A tyrosine on a β-strand of the target offers its backbone to a partner strand, and the binding site spreads out on either side of it. The target is the antirestriction protein ArdA from Megamonas, and the partner is a 67-residue minibinder.

Target sequence: MKDLYVRVYLTNMRKYNEGQLIGGWVDVSTDTDWSKELKNFCRIGIGKDDTFGEEYFISDYETNINYLNISEYTTISELENIAEFLEFVNQNYLQDIANELIEAIGDMDIDRLTELLENEKYIYIADAGDDEKLGEYIIENNELYSSLSDDIKRYLDREAIGRDYCINNGGIYQSGNYIELLG

Starting binder: MSKRRVGFLTESQEVDSEEKEKKVKAFLEEIAEKYRAKGYIAKIRRYIDKKGKANLKLSVYKIVEEE

Co-folded model of the target and the binder:
């Protein structure tokens, strides 16, 4: 999985309403100087009248994050918050688990996602995408079964064990994996 | 050129006494050592679940580079 990214196309609103497309693509990152980018691409802040502000809007965006919603009027403060989240995830190599948690929640809730990821408040079992596979992992990795011989373990009902674990802990199967939110 | 975590294997086990916690921790450490020998990072952490019960959680992963 590549780094998580967001790019936005900043557009001068007044020029757009006059039939001109003045703007450009800007990376959403903690290194982005938004005043500079607005000046360079949108010609905002280059006038002499401090009380006359040209407005911008976001006319397009690109991302590899599911459920991210960027609107025409998403503020720079909101973009900076997104940038901090991207940096946190990418610097900690959490791209895959972040996408799994976003999908499990069905929403791009930065505050909740940051808390879950930072405090490791999740269970993630790769390739445990159904009751039988989950049950196999539990039999092999739970102390409850550690005293049983391999001959006995092979007769255990893996599907029933996995189903019971999944129901009792409120987990879900997603993308071939078992996911459980602990917060 | 990006790095990512692979092999996320986490398991939690309820520990309702100091004796149970020591037994489960010793078991999880044995598993963790097997994965560390294969080049994985393995962590054991304690947490309190939604029912107020203590658990030990084993997390296993490694960091890989993609080109």
């Amino acid at each position: 999985m590549k780094d998580l990214y967001v790019r936005v196309y900043l557009t001068n609103m007044r020029k757009y309403n006059e039939g001109q497309l003045i703007g450009g693509w800007v990376d959403v990152s903690t290194d982005t100087d938004w005043s500079k980018e607005l000046k360079n691409f949108c010609r905002i802040g280059i006038g002499k009248d401090d009380t006359f502000g040209e407005e911008y809007f976001i006319s397009d965006y690109e991302t590899n994050i599911n459920y991210l919603n960027i609107s025409e009027y998403t503020t720079i403060s909101e973009l900076e918050n997104i940038a901090e989240f991207l940096e946190f995830v990418n610097q900690n190599y959490l791209q895959d688990i972040a996408n799994e948690l976003i999908e499990a929640i069905g929403d791009m809730d930065i505050d909740r996602l940051t808390e879950l990821l930072e405090n490791e408040k999740y269970i993630y079992i790769a390739d445990a995408g159904d009751d039988e596979k989950l049950g196999e992992y539990i039999i092999e990795n739970n102390e409850l079964y550690s005293s049983l011989s391999d001959d006995i373990k092979r007769y255990l009902d893996r599907e029933a064990i996995g189903r019971d674990y999944c129901i009792n802990n409120g987990g879900i199967y997603q993308s071939g994996n078992y996911i459980e939110l602990l917060g | 050129m990006s790095k990512r975590r692979v092999g996320f294997l986490t398991e939690s086990q309820e520990v309702d006494s100091e004796e149970k916690e020591k037994k489960v921790k010793a078991f999880l450490e044995e598993i963790a050592e097997k994965y560390r020998a294969k080049g994985y990072i393995a962590k054991i952490r304690r947490y309190i679940d939604k029912k107020g019960k203590a658990n030990l959680k084993l997390s296993v992963y490694k960091i890989v580079e993609e080109e």

The binder's first strand pairs with the backbone of target Tyr124 and Ala126, while its helix lies against target Asn141 to Glu143. Every structure here, and every rise or fall in binding, is a computational estimate rather than a measurement.

## Round 1: position 9

With phenylalanine in place of the binder's Leu9, predicted binding trails that of the starting design. Leucine, on the first strand, rests against target Tyr137. The variant has no reliable modelled placement, so its contacts cannot explain the loss. Leu9 stays.

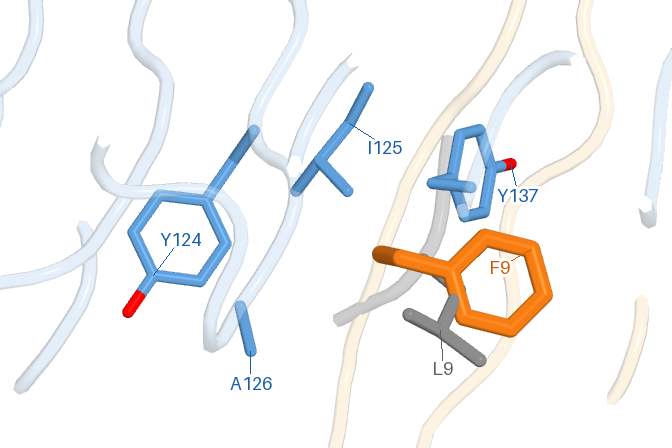
Phenylalanine (orange) in place of Leu9 (gray), with target Tyr124, Ile125, Ala126 and Tyr137 in blue. Each close-up shows one of several predicted models, with close polar atoms joined by dashes; a bond that most other predictions lack is treated as absent in the text.

## Round 2: positions 11 and 23

Were the binder to take on phenylalanine in place of Glu11 and arginine in place of Lys23, the expected result would be better binding. On the first strand, Glu11 touches target Asn141 and Asn142 and hydrogen-bonds to the latter's backbone. Phenylalanine gives up that bond but also reaches target Tyr137 and Ile138, hydrophobic neighbours that plausibly suit a ring better than a charge. On the helix, arginine keeps the salt bridge to target Glu143. Their contributions cannot be separated here, and both are carried forward.

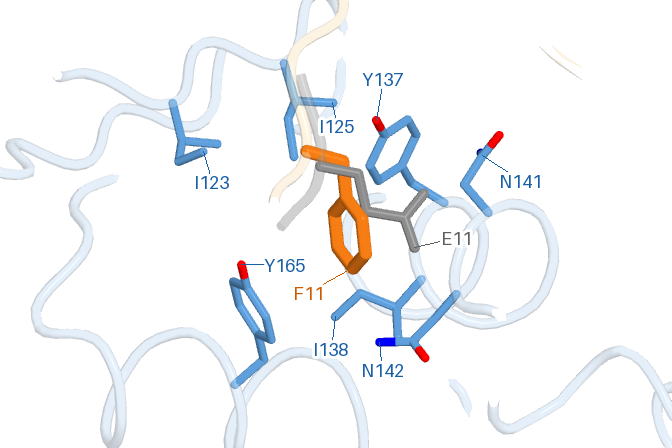
Phenylalanine in place of Glu11, with target residues including Tyr137, Ile138, Asn141 and Asn142.

## Round 3: position 12

In our computational screen, valine in place of the binder's Ser12 is predicted to weaken binding. Serine only grazes target Ile123 and Tyr165. Valine settles against Ile123, but nearby binder Thr10 loses its backbone pairing with target Tyr124, suggesting that the added packing disturbs the strand. Ser12 stays.

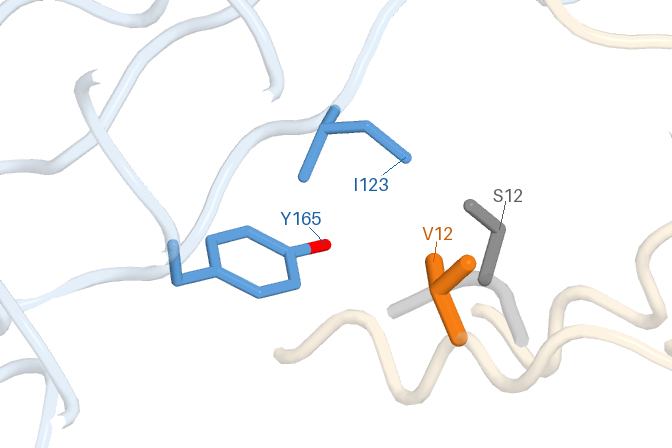
Valine in place of Ser12, with target Ile123 and Tyr165.

## Round 4: positions 10 and 11

Per the model, valine in place of Thr10 with isoleucine in place of Phe11 moves binding sharply downward from the best design so far. Binder Thr10 hydrogen-bonds to the backbone of target Tyr124, and Phe11 covers the patch around target Tyr137. The variant cannot be placed with confidence. Losing the hydroxyl, the ring or both could be responsible, and neither substitution is kept.

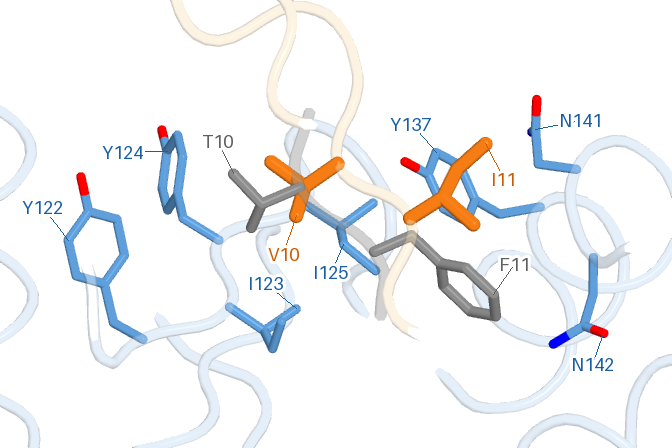
Valine in place of Thr10 and isoleucine in place of Phe11, with target residues including Ile123, Tyr124 and Tyr137.

## Round 5: position 7

With tyrosine in place of the binder's Gly7, computed binding surpasses that of the best design so far. Glycine makes no lasting contact from this first-strand position. Tyrosine lies against target Ile97, Tyr122 and Tyr124 and hydrogen-bonds to Glu120 and Tyr122. Binder Phe8 loses its packing against target Ile97 and Tyr124, but a ring with a polar tip apparently more than compensates. Tyr7 is adopted.

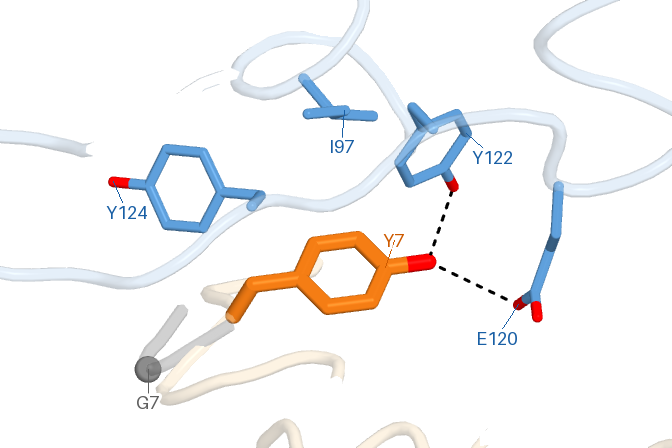
Tyrosine in place of Gly7, with target Ile97, Glu120, Tyr122 and Tyr124.

## Round 6: position 31

Were the binder to take on tyrosine in place of Ile31, the predicted result would be a large loss of binding. Isoleucine presses against target Asn141 from the binder's helix, whereas tyrosine only brushes Glu140 and Asn141. The longer, rigid ring may be unable to fit the same space. Ile31 stays.

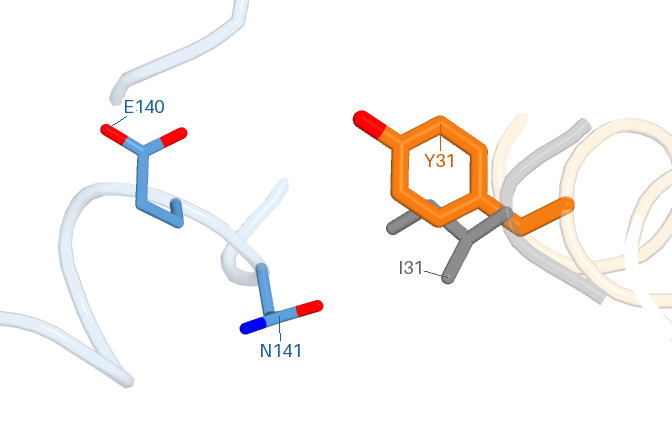
Tyrosine in place of Ile31, with target Glu140 and Asn141.

## Round 7: position 23

Alanine in place of the binder's Arg23 is predicted to weaken binding greatly. Arginine lies along target Glu143 and forms a salt bridge with it. A methyl group offers neither the reach nor the charge, a likely cause, although the variant yields no dependable structure to check. Arg23 stays.

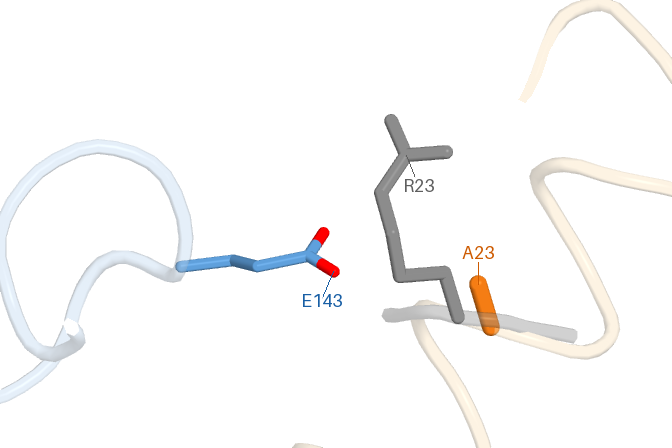
Alanine in place of Arg23, with target Glu143.

## Round 8: positions 11 and 23

With leucine in place of Phe11 and lysine in place of Arg23, modelled binding moves steeply downward. The binder's ring touches target Asn141 and Asn142, but leucine reaches only Asn141. Lysine, which bridges to target Glu143 in the starting design, makes no stable contact here. Binder Phe8 also loses its backbone pairing with target Ala126, hinting at a wider shift that cannot be assigned to either substitution. Both are dropped.

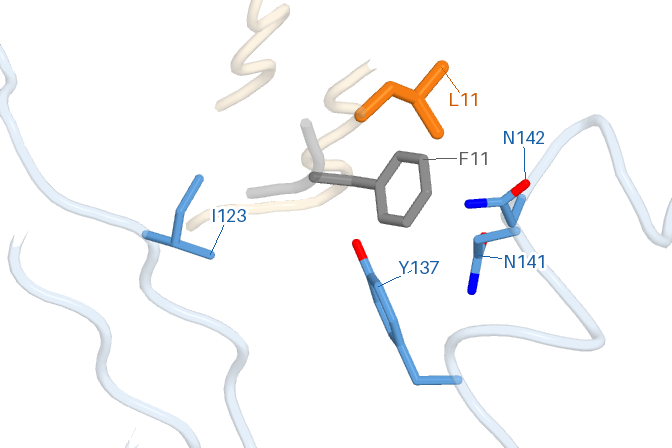
Leucine in place of Phe11, with target Ile123, Tyr137, Asn141 and Asn142.

## Round 9: position 9

With phenylalanine in place of the binder's Leu9, predicted binding exceeds that of the best design so far. The ring keeps leucine's contact with target Tyr137 and adds Ile125. Binder Phe11 gains target Tyr165, while it and binder Ile31 stop packing against target Asn141. Phe9 is adopted.

The same substitution loses in round 1. The binder has since acquired Tyr7, Phe11 and Arg23, which may hold the strand where the larger ring fits. A substitution's value depends on its background.

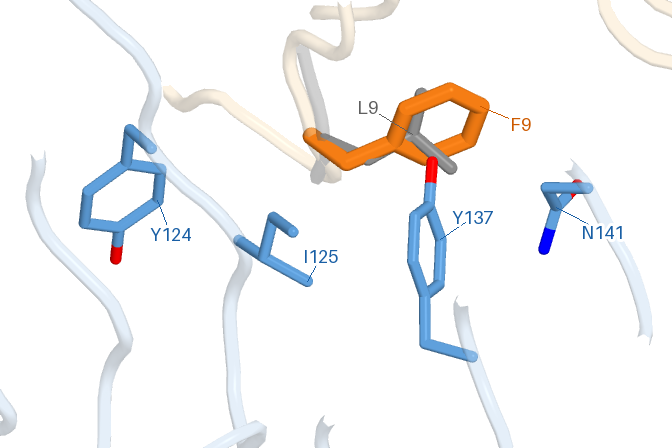
Phenylalanine in place of Leu9, with target Tyr124, Ile125, Tyr137 and Asn141.

## Round 10: position 5

Tryptophan in place of the binder's Arg5 would be expected to bring a large loss of binding. Early in the first strand, arginine pairs its backbone with target Tyr93 and rests against Tyr93 and Leu94. The variant's position on the target is uncertain, so it is only a guess that a broad indole cannot follow the path of a slender, flexible chain. Arg5 stays.

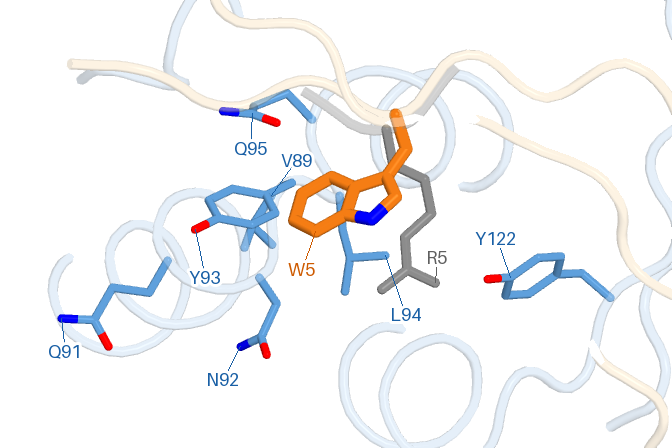
Tryptophan in place of Arg5, overlaid on the earlier design's pose, with target residues including Asn92, Tyr93 and Leu94.

## Round 11: position 10

In our screen, serine in place of the binder's Thr10 is predicted to weaken binding severely. Serine preserves the hydrogen bonding to target Tyr124 but loses the bond to the backbone of Tyr122. Threonine's methyl group may help aim the hydroxyl, and β-branching generally favors a strand conformation. Thr10 stays.

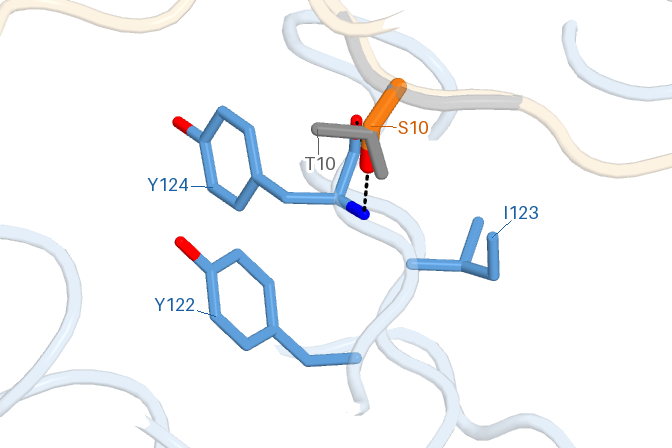
Serine in place of Thr10, with target Tyr122, Ile123 and Tyr124.

## Round 12: position 11

Per the model, leucine in place of the binder's Phe11 sends binding far below the best design so far. Phenylalanine contacts target Tyr137, Asn142 and Tyr165, while leucine meets only Asn141. With the substitution now isolated, we can infer that hydrophobicity alone is insufficient and that the ring's reach and flat face matter. Phe11 stays.

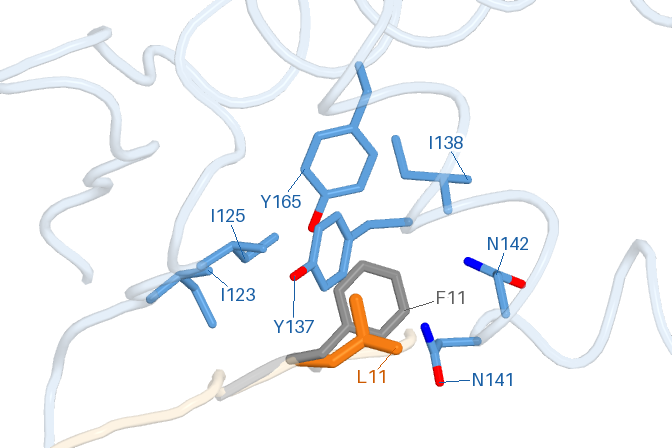
Leucine in place of Phe11, with target residues including Tyr137, Asn141, Asn142 and Tyr165.

## Round 13: positions 4 and 7

With lysine in place of Arg4 and tryptophan in place of Tyr7, computed binding lags far behind the best design so far. Binder Arg4 touches target Met1 and forms a salt bridge with Asp96, while binder Tyr7 sits among target Ile97, Tyr122 and Tyr124. No trustworthy arrangement emerges for the variant. Lysine is shorter, and tryptophan is bulkier and lacks the hydroxyl, so either could be at fault. Neither is kept.

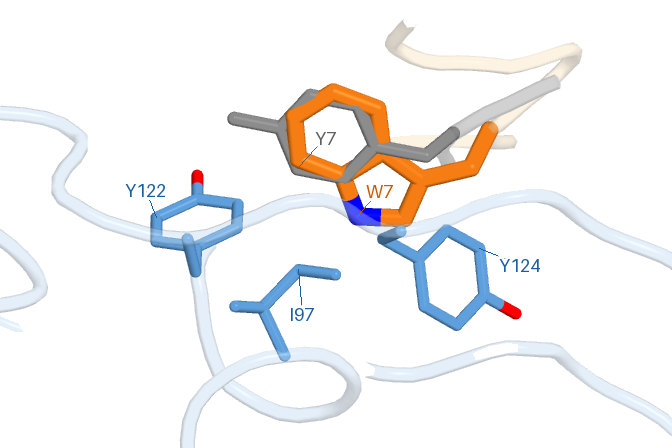
Tryptophan in place of Tyr7, with target Ile97, Tyr122 and Tyr124.

## Round 14: position 57

Were the binder to take on methionine in place of Lys57, the predicted result would be improved binding. From the third strand, lysine hydrogen-bonds to the backbone of target Glu120 and Tyr122, a region methionine merely skims. The gains appear elsewhere: binder Tyr7 and Arg45 gain hydrogen bonds to target Glu120, and binder Thr10 packs against target Tyr122. Removing a charge that is costly to bury may let these neighbours settle closer. Met57 is adopted.

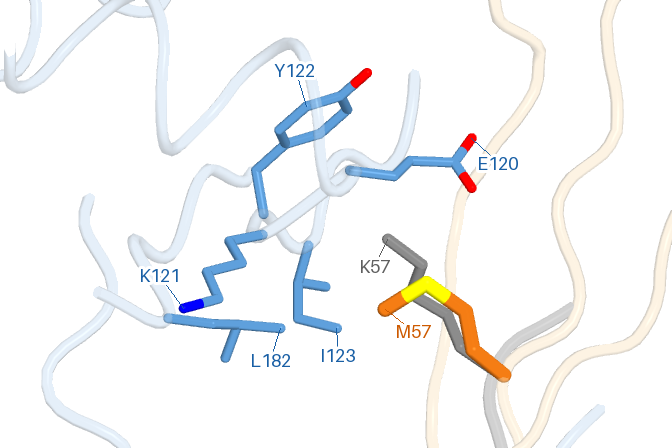
Methionine in place of Lys57, with target Glu120, Lys121, Tyr122, Ile123 and Leu182.

## Round 15: position 63

Glutamine in place of the binder's Ile63 is predicted to weaken binding greatly. Both side chains reach target Tyr93 from the third strand, but a polar amide is probably a poorer partner for that ring. Binder Phe11 also loses target Tyr137 and Tyr165, a distant change that the local contact does not explain. Ile63 stays.

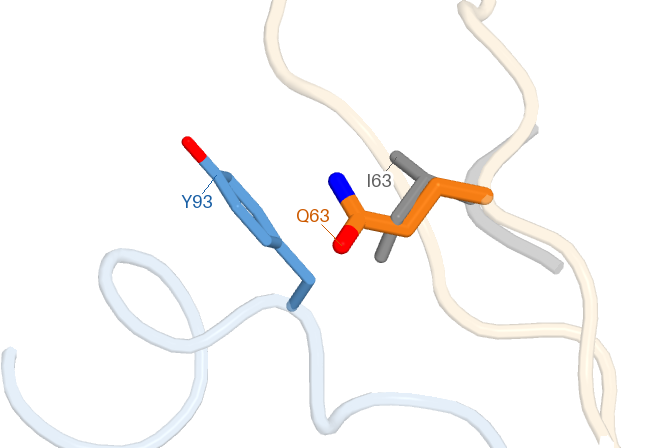
Glutamine in place of Ile63, with target Tyr93.

## What the target asks of a binder

The best design overall comes from round 14. It carries Tyr7, Phe9, Phe11, Arg23 and Met57, and is predicted to bind far better than the start, with a confidently modelled interface.

Final binder: MSKRRVYFFTFSQEVDSEEKEKRVKAFLEEIAEKYRAKGYIAKIRRYIDKKGKANLMLSVYKIVEEE

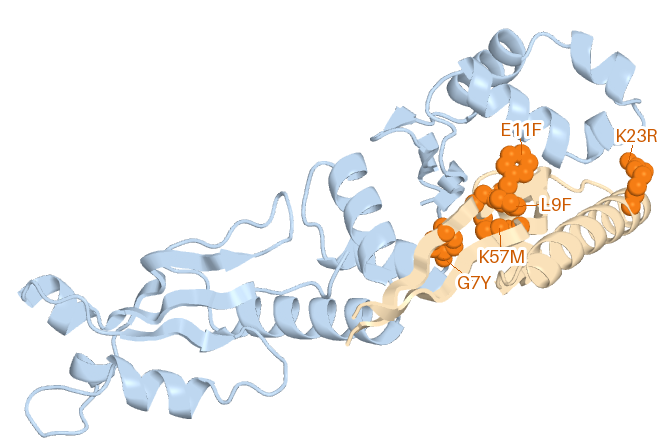
The final complex, with the target in pale blue, the binder in pale orange and the side chains that differ from the start as orange spheres.

The predictions favor a binder strand that pairs with target Tyr124 and Ala126 and presents alternating aromatic side chains. Tyrosine at position 7 supplies packing and hydrogen bonds around target Tyr122, while phenylalanines at 9 and 11 cover target Ile125 and Tyr137, with Phe9 helping only in the later background. Position 10 favors threonine, which combines a hydroxyl with a branch.

Around that strand, the predictions favor arginine at 23 facing target Glu143, isoleucine at 63 against target Tyr93, and neutral methionine over lysine at 57. They also support keeping Arg5 beside target Tyr93 and Arg4 beside target Asp96, though Arg4 is never tested alone.

They disfavor leucine at 11, serine at 10, alanine at 23, a polar amide at 63, and the bulky rings tried at 5 and 31. Valine at 12 adds a broader caution: avoid extra packing that comes at the expense of the backbone pairing.